Engineer: The site on this archaeal Smr domain-containing protein mixes oily side chains with charged ones, across a helix and nearby strands. How does a nanobody cover the first kind while accommodating the second?

The target sequence is: MRVKKIKTNCGDFLKLDLHFLSVWQAKEKIRQHLKIAKEFRLSGLYLIHGFNNGNKIKTYIRGGSLENSLRDRGIKSNILPVKGNPGTSGILFLPSNEYCLSEI

The starting nanobody, numbered sequentially rather than by an antibody scheme, is: QVQLQESGGGLVQAGGSLRLSCAASGTTLSDYLRGWYRQAPGKEREFVATIYLEELTAYADSVKGRFTISRDNAKNTVYLQMNSLKPEDTAVYYCAVLLFFTSFLRDGIDYWGQGTQVTVSS

Backbone model:
């Protein structure tokens, strides 16, 4: 699995490649990197999960479970699409620039 | 198991510089947080600096602008460049690895080195 810092118009993010991980491994990597990104004052995470139907990692990220986990942990954030990249989702920490609140 | 060995400590005049090294053996640590902590006599061990990947760094306020953390993944080694040293920097310096990151607090550290003494005379 590869982690990289990337720069975007919405700030700096940690990009996590979650391909070929189990859902449990992906949950743990997301959890760990949320803490790292907050401590280094980054804007959030980019999560590369792929596009295929039946993708359990995509379902965790986009289907409500990740959102519930973030809310339960008190992490103010939006889970957002990444412009032009349906195989990637973003977690954007709040507060953020208004133009970033619905898409990154 | 991970073993960490600090080196580069010593006695230096105020305003001087030292470079600490922390070599790791047992496993490659390129994907883990590495850090430096210090403990002055009669005080609790406190955070100094941490690095993730080669470019994400954080520092305690007391050392910002004077200390620089860096790493060489090929050598599995982390460095702490200490400039403009003050007597209050006198402490035993420990390197650390965080395998399951929870915080920069000492209670969240998975492995510690043995420590190297830094003494800054006035």
């Amino acid at each position: 699995m590869r982690v990289k810092k990337i720069k975007t118009n919405c700030g700096d993010f940690l990009k996590l490649d979650l391909h070929f991980l189990s859902v449990w491994q992906a949950k743990e990597k997301i959890r760990q990197h949320l803490k790292i990104a907050k401590e280094f004052r980054l804007s959030g995470l980019y999560l590369i999960h792929g596009f295929n139907n039946g993708n359990k990692i995509k379902t965790y990220i986009r289907g409500g479970s990740l959102e519930n986990s973030l809310r339960d942990r008190g992490i103010k954030s939006n889970i957002l699409p990444v412009k032009g990249n349906p195989g990637t989702s973003g977690i954007l920490f709040l507060p953020s620039n208004e133009y970033c609140l619905s898409e990154i | 198991q991970v073993q960490l060995q600090e080196s580069g400590g010593g006695l230096v005049q105020a305003g001087g510089s030292l470079r600490l090294s922390c070599a790791a053996s047992g496993t490659t640590l390129s994907d883990y947080l590495r850090g430096w902590y210090r403990q002055a006599p009669g005080k609790e061990r406190e955070f100094v600096a941490t690095i993730y990947l080669e470019e994400l760094t954080a520092y305690a306020d007391s050392v910002k602008g004077r200390f620089t953390i860096s790493r060489d993944n090929a050598k599995n080694t982390v460095y702490l460049q200490m400039n403009s040293l003050k007597p209050e920097d006198t402490a035993v310096y420990y390197c650390a690895v965080l395998l399951f990151f929870t915080s920069f607090l000492r209670d969240g550290i998975d492995y510690w080195g043995q420590g190297t003494q830094v003494t800054v005379s006035s």

Analyst: Burying nonpolar surface generally pays, while burying a polar group without a partner costs. The structures and binding outcomes here are all computed predictions, not measurements. Each trial is compared with the parent sequence, the best design up to that point.

Engineer: Is Y52F, in CDR2, beneficial, detrimental or neutral?

Analyst: Beneficial, by prediction. The binder's Tyr52 hydrogen-bonds to target His33 and lies against Ile36 and Phe40. Phenylalanine gives up the bond but still touches those residues, and also reaches target Val3 and Leu14. This largely nonpolar patch seems to prefer a ring without the hydroxyl. Y52F joins the parent sequence.

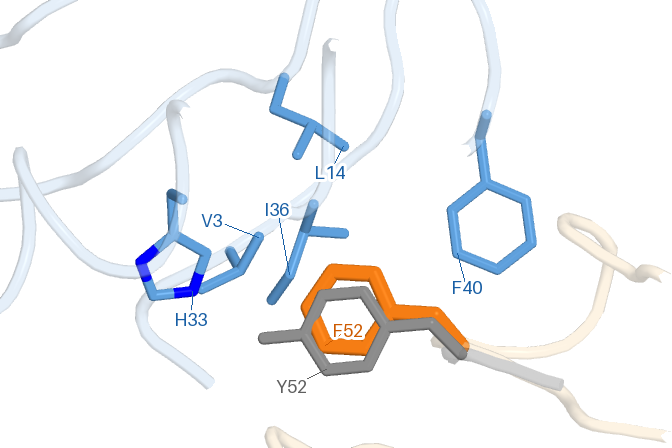
Y52F beside target Val3, Leu14, His33, Ile36 and Phe40, with the old side chain gray, the new one orange and target residues blue. The close-ups each come from a single predicted structure, whose polar contacts are dashed; the description keeps to bonds found in a majority of the models.

Engineer: Does L53Y, next door, leave binding better or worse than the parent sequence?

Analyst: Far worse, as modelled. The binder's Leu53 rests on target Val3 and Lys4, and with tyrosine no reliable complex emerges. The ring may be too bulky against that strand.

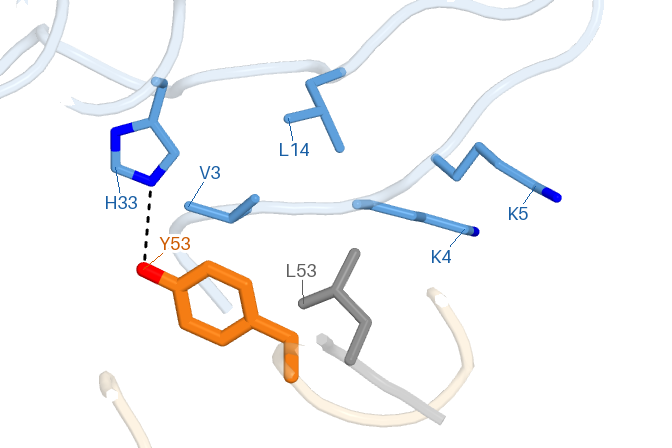
L53Y with target Val3, Lys4 and Lys5.

Engineer: In what direction, if any, does T57S move binding?

Analyst: Predicted binding stays about level. Threonine and serine alike only graze target Phe40, so the lost methyl probably contributes little. The parent sequence keeps Thr57.

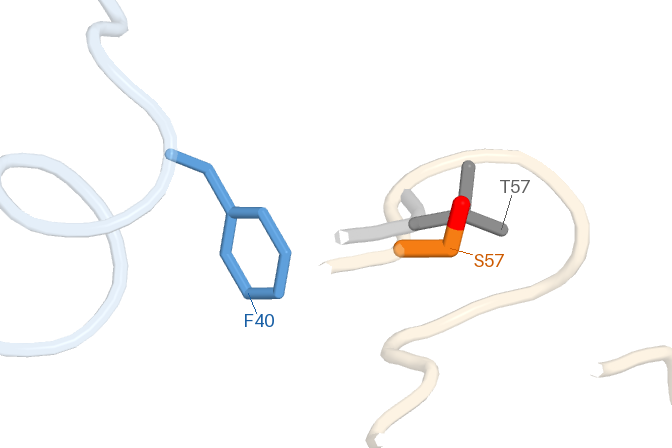
T57S near target Phe40.

Engineer: Which label fits F52I?

Analyst: Strongly detrimental, in the prediction, with no dependable bound arrangement. Isoleucine is hydrophobic too, but its short, branched shape probably cannot span target Val3, Leu14, His33, Ile36 and Phe40 as the flat ring does.

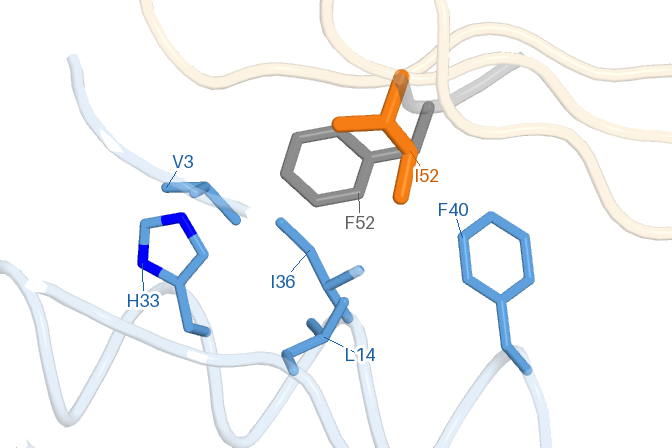
F52I amid target Val3, Leu14, His33, Ile36 and Phe40.

Engineer: Is binding better or worse with E55W in CDR2?

Analyst: The prediction is much worse. The binder's Glu55 lies along target Lys5 and forms a salt bridge with it. Tryptophan removes the negative charge and adds bulk, either of which could explain why the complex becomes uncertain.

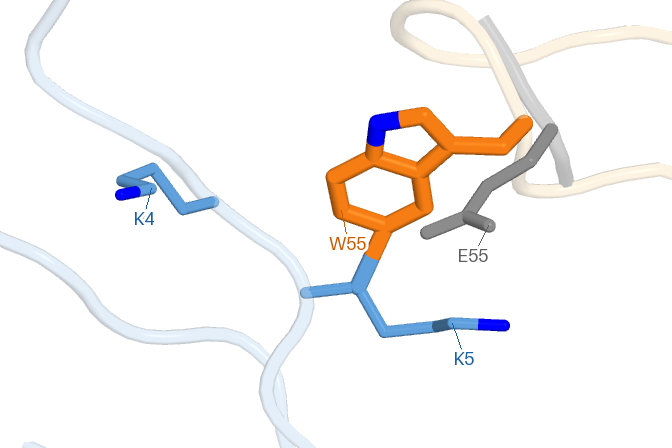
E55W beside target Lys4 and Lys5.

Engineer: Which way do D31Y, F52M and L56W together move it?

Analyst: Sharply downward, by prediction. In the parent sequence, Asp31 of CDR1 hydrogen-bonds to the backbone of target Arg2, Phe52 covers the nonpolar patch, and Leu56 nestles against target Lys5, Phe40 and Leu42. The variant has no trustworthy placement, and blame cannot be assigned to any one mutation.

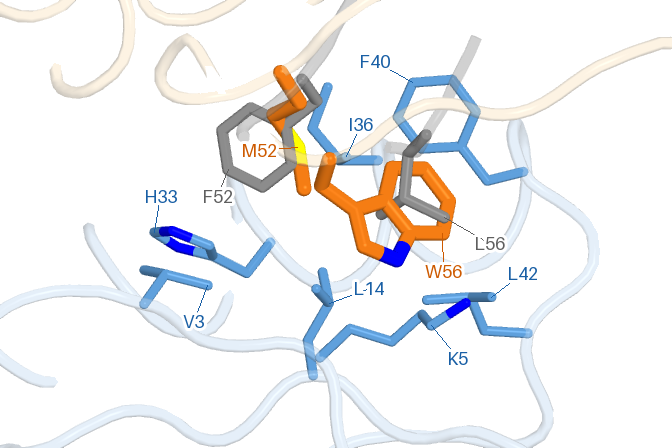
F52M and L56W with target Val3, Lys5, Leu14, Ile36, Phe40 and Leu42.

Engineer: How would you label Y32K, in CDR1?

Analyst: Neutral, as computed. The binder's Tyr32 only brushes target Lys29. Lysine puts a like charge nearby without evident cost, perhaps because flexible side chains at the rim can turn toward water. Tyr32 stays.

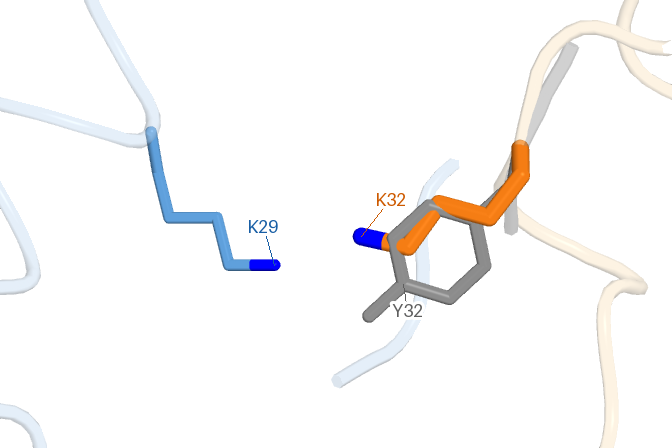
Y32K near target Lys29.

Engineer: Does L99V, in CDR3, make things better or worse?

Analyst: Neither; predicted binding is about equal. Both side chains have only glancing contact with target Gln32, so shortening this one seems to sacrifice little. Leu99 stays.

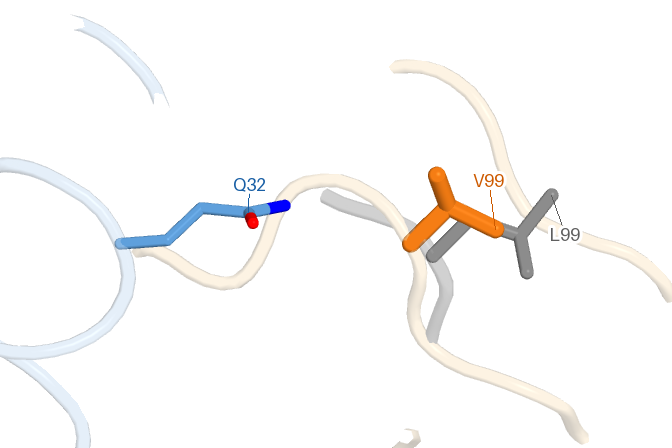
L99V near target Gln32.

Engineer: Where do A58K in CDR2, with F101G and L105I in CDR3, take binding?

Analyst: Upward, in the model. Where Ala58 hardly reaches target Phe40, Lys58 lies against it, forms a salt bridge with target Glu39 and hydrogen-bonds to that residue's backbone. Phe101's contacts with target Lys35, Ile36 and Glu39 give way to a backbone hydrogen bond from Gly101 to target Gln32. Neither leucine nor isoleucine at 105 holds a lasting contact.

Elsewhere, the binder's Thr102 settles against target Gln32 and its Arg106 pairs with Glu39, while its Phe52 leaves His33 and its Phe104 leaves Glu39. Giving that acidic residue positive partners in place of aromatic neighbours plausibly helps, though no mutation is isolated. All three enter the parent sequence.

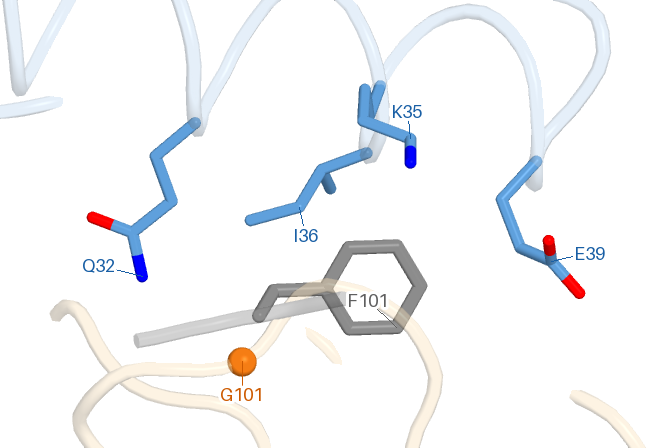
F101G with target Gln32, Lys35, Ile36 and Glu39.

Engineer: Is L99Q beneficial, detrimental or neutral?

Analyst: Predicted to be neutral. Binder residue 99 now hydrogen-bonds to target Gln32 through its backbone, which glutamine does equally well. The binder's Ser103 gains a hydrogen bond to target Glu39, without apparent net benefit. The parent sequence is unchanged.

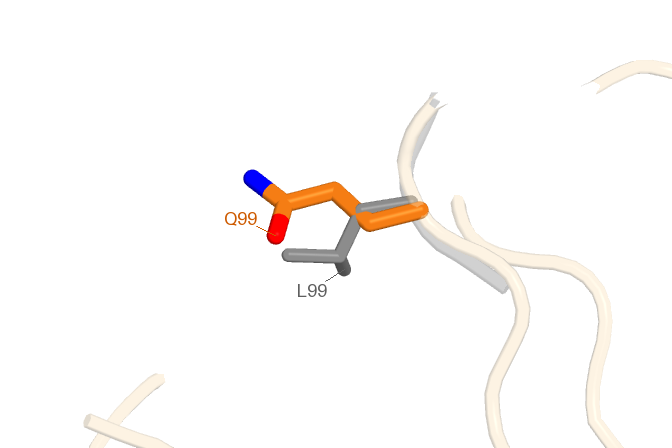
L99Q, with no target residue close enough to be drawn.

Engineer: Do L56V, S103T and R106D leave binding better or worse?

Analyst: Far worse, by prediction, and no convincing complex forms. Valine shortens the side chain that meets target Lys5, Phe40 and Leu42. Aspartate turns Arg106's attraction to target Glu39 into possible repulsion, while Ser103 only skims Glu39 to begin with. The first two are plausible causes, but this trial cannot separate them.

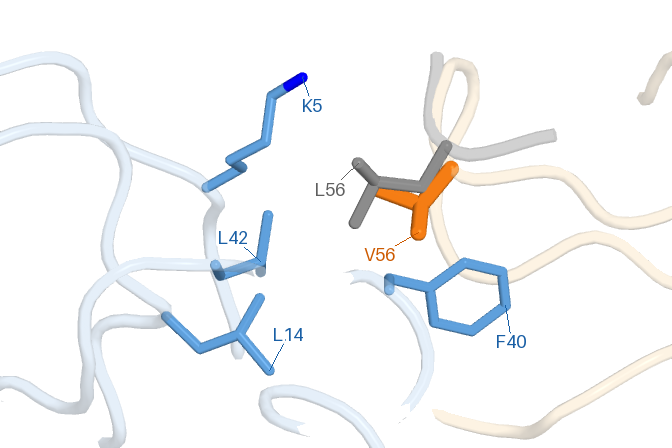
L56V with target Lys5, Leu14, Phe40 and Leu42.

Engineer: In what direction does F100K, in CDR3, move binding?

Analyst: Upward, as predicted. Phe100 makes only faint contact with target Gln32, and lysine is similarly marginal to Arg31 and Gln32, so the contacts do not explain the gain. An exposed position may simply suit a polar residue. F100K is carried forward.

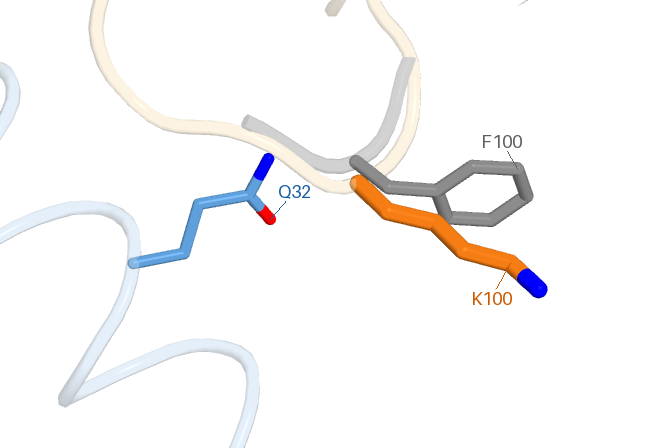
F100K near target Gln32.

Engineer: What label goes on L33T in CDR1, combined with G101Y and R106N?

Analyst: Heavily detrimental, as modelled. The binder's Leu33 covers target Ile36 and Phe40, whereas threonine scarcely reaches Ile36. Tyr101 lies against target Gln32, His33 and Ile36, but glycine's backbone hydrogen bond is gone. Asn106 loses the salt bridge to target Glu39, and the binder's Lys58 lets go of Glu39 and Phe40.

New contacts, from binder Thr50 to target Phe40 and from the binder's Phe104 backbone to Glu39, apparently fail to compensate. No single mutation can be blamed.

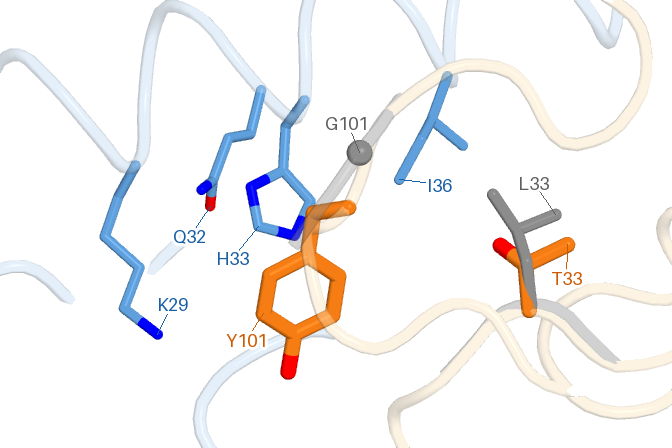
G101Y and L33T with target Lys29, Gln32, His33 and Ile36, the old binder laid onto the new pose.

Engineer: Is the combination of L53Y, E55Q and G101D better or worse?

Analyst: Much worse in the prediction, with no credible docking. The parent sequence has Leu53 along target Val3, Lys4 and Lys5, Glu55 paired with Lys5, and Gly101 bonded to Gln32. L53Y alone is very damaging in an earlier parent sequence, so it may suffice here, leaving the other mutations unresolved.

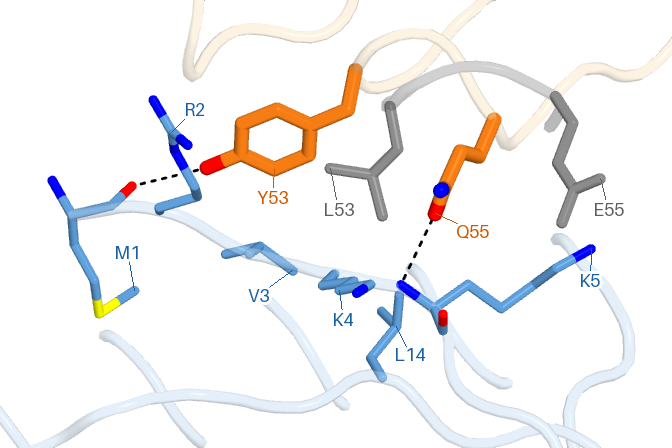
L53Y and E55Q along target Val3, Lys4 and Lys5.

Engineer: Which way does T102R, in CDR3, send binding?

Analyst: Downward, by prediction. Arginine keeps threonine's contacts with target Gln32 and Lys35 but brings a positive charge close to target Arg31. Repulsion is a likely cause, even though the binder's Phe52 regains target His33.

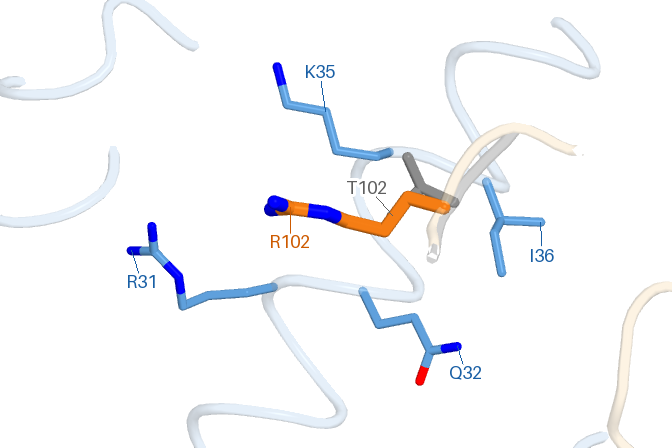
T102R among target Arg31, Gln32, Lys35 and Ile36.

Engineer: How do you label F52M on its own?

Analyst: Detrimental, as computed. The binder's Phe52 touches target Val3, Leu14, Ile36 and Phe40, while methionine retains only Ile36. Together with the isoleucine result, this suggests that the patch needs a ring's breadth as well as hydrophobicity.

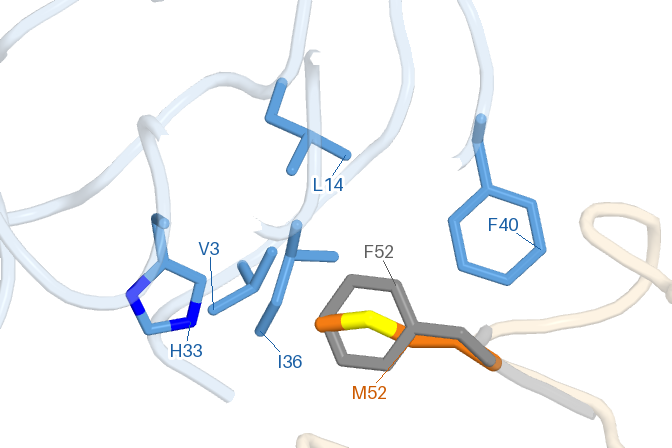
F52M amid target Val3, Leu14, His33, Ile36 and Phe40.

Engineer: Is L56V alone better or worse than the parent sequence?

Analyst: Far worse, the model predicts. Valine still meets target Lys5 and Phe40 but falls short of Leu42. The binder also loses contacts from Asp31 to target Val3 and from Leu33 to Ile36, plus Leu99's backbone bond to Gln32. It gains others, Thr50 with target Phe40, Thr102 with Ile36 and Ser103 with Glu39. Leucine's reach seems to seat the whole interface, and this mutation could by itself explain the earlier loss with S103T and R106D.

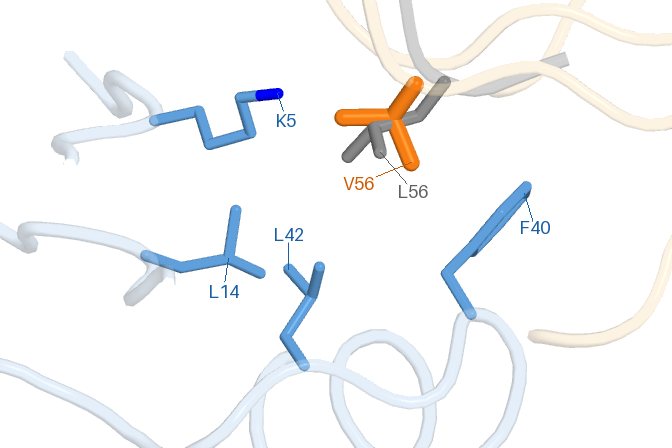
L56V beside target Lys5, Leu14, Phe40 and Leu42.

Engineer: In what direction do S30T, L99M and R106V move binding?

Analyst: Downward, in the prediction. CDR1 residue 30 is marginal to target Met1 either way, and Met99 keeps the backbone bond to target Gln32. Val106 loses arginine's salt bridge to target Glu39 and finds no stable replacement. That is the likeliest cause, though it is not tested alone.

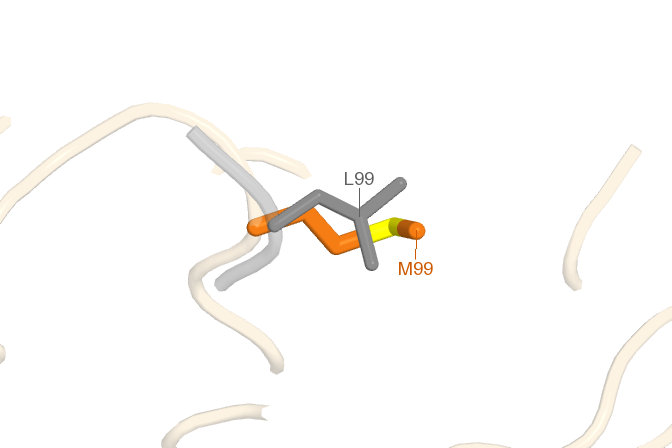
L99M, with no target residue near enough to be shown.

Engineer: Are E55R, L56R and S103M together beneficial, detrimental or neutral?

Analyst: Severely detrimental, by prediction, leaving the binder's placement uncertain. Arg55 replaces the partner of target Lys5 with a like charge, and Arg56 brings another charge to where leucine meets Lys5, Phe40 and Leu42. These look more costly than replacing Ser103, at the fringe of target Glu39, but the effects are not separated.

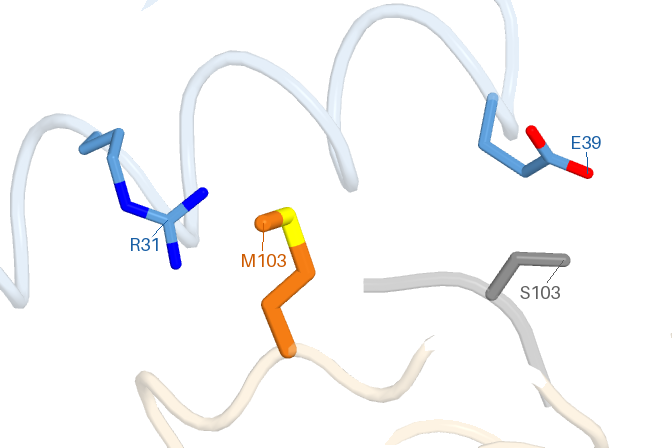
S103M with target Arg31 and Glu39, the variant laid onto the earlier design's pose.

Engineer: Which design comes out best overall?

Analyst: The one carrying Y52F, A58K, F100K, F101G and L105I. It is predicted to bind far better than the start, with a confidently modelled interface.

Its sequence is: QVQLQESGGGLVQAGGSLRLSCAASGTTLSDYLRGWYRQAPGKEREFVATIFLEELTKYADSVKGRFTISRDNAKNTVYLQMNSLKPEDTAVYYCAVLLKGTSFIRDGIDYWGQGTQVTVSS

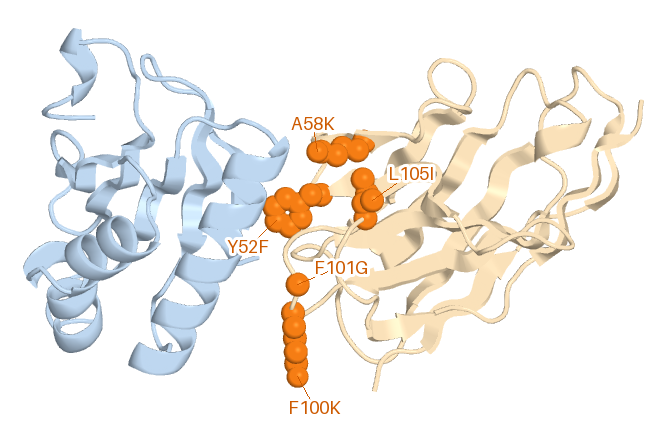
The final complex, with the target pale blue, the binder pale orange and side chains that differ from the start as orange spheres.

Engineer: So what does this target want from a binder?

Analyst: The predictions favor a closely fitted nonpolar core, mostly from CDR2. The binder's Phe52 spreads over target Val3, Leu14, Ile36 and Phe40, its Leu53 follows the strand, its Leu56 reaches Leu42, and its Leu33 helps cover Ile36 and Phe40.

Around that core they favor complementary charges, with binder Glu55 facing target Lys5, and binder Lys58 and Arg106 facing target Glu39. The binder's Asp31 bonds to the backbone of target Arg2. Target Gln32 is held by the backbones of binder residues 99 and 101 and by Thr102, and lysine is preferred to phenylalanine at binder position 100. Much of the support for 31, 33, 58, 101 and 106 comes from combined mutations, so it is less certain.

Binder positions 32, 57 and 99 tolerate the changes tried. The predictions argue against losing the ring at 52, a bulky aromatic at 53 or 55, a shorter side chain at 56, arginine at 102, and giving up the salt bridges to target Lys5 and Glu39.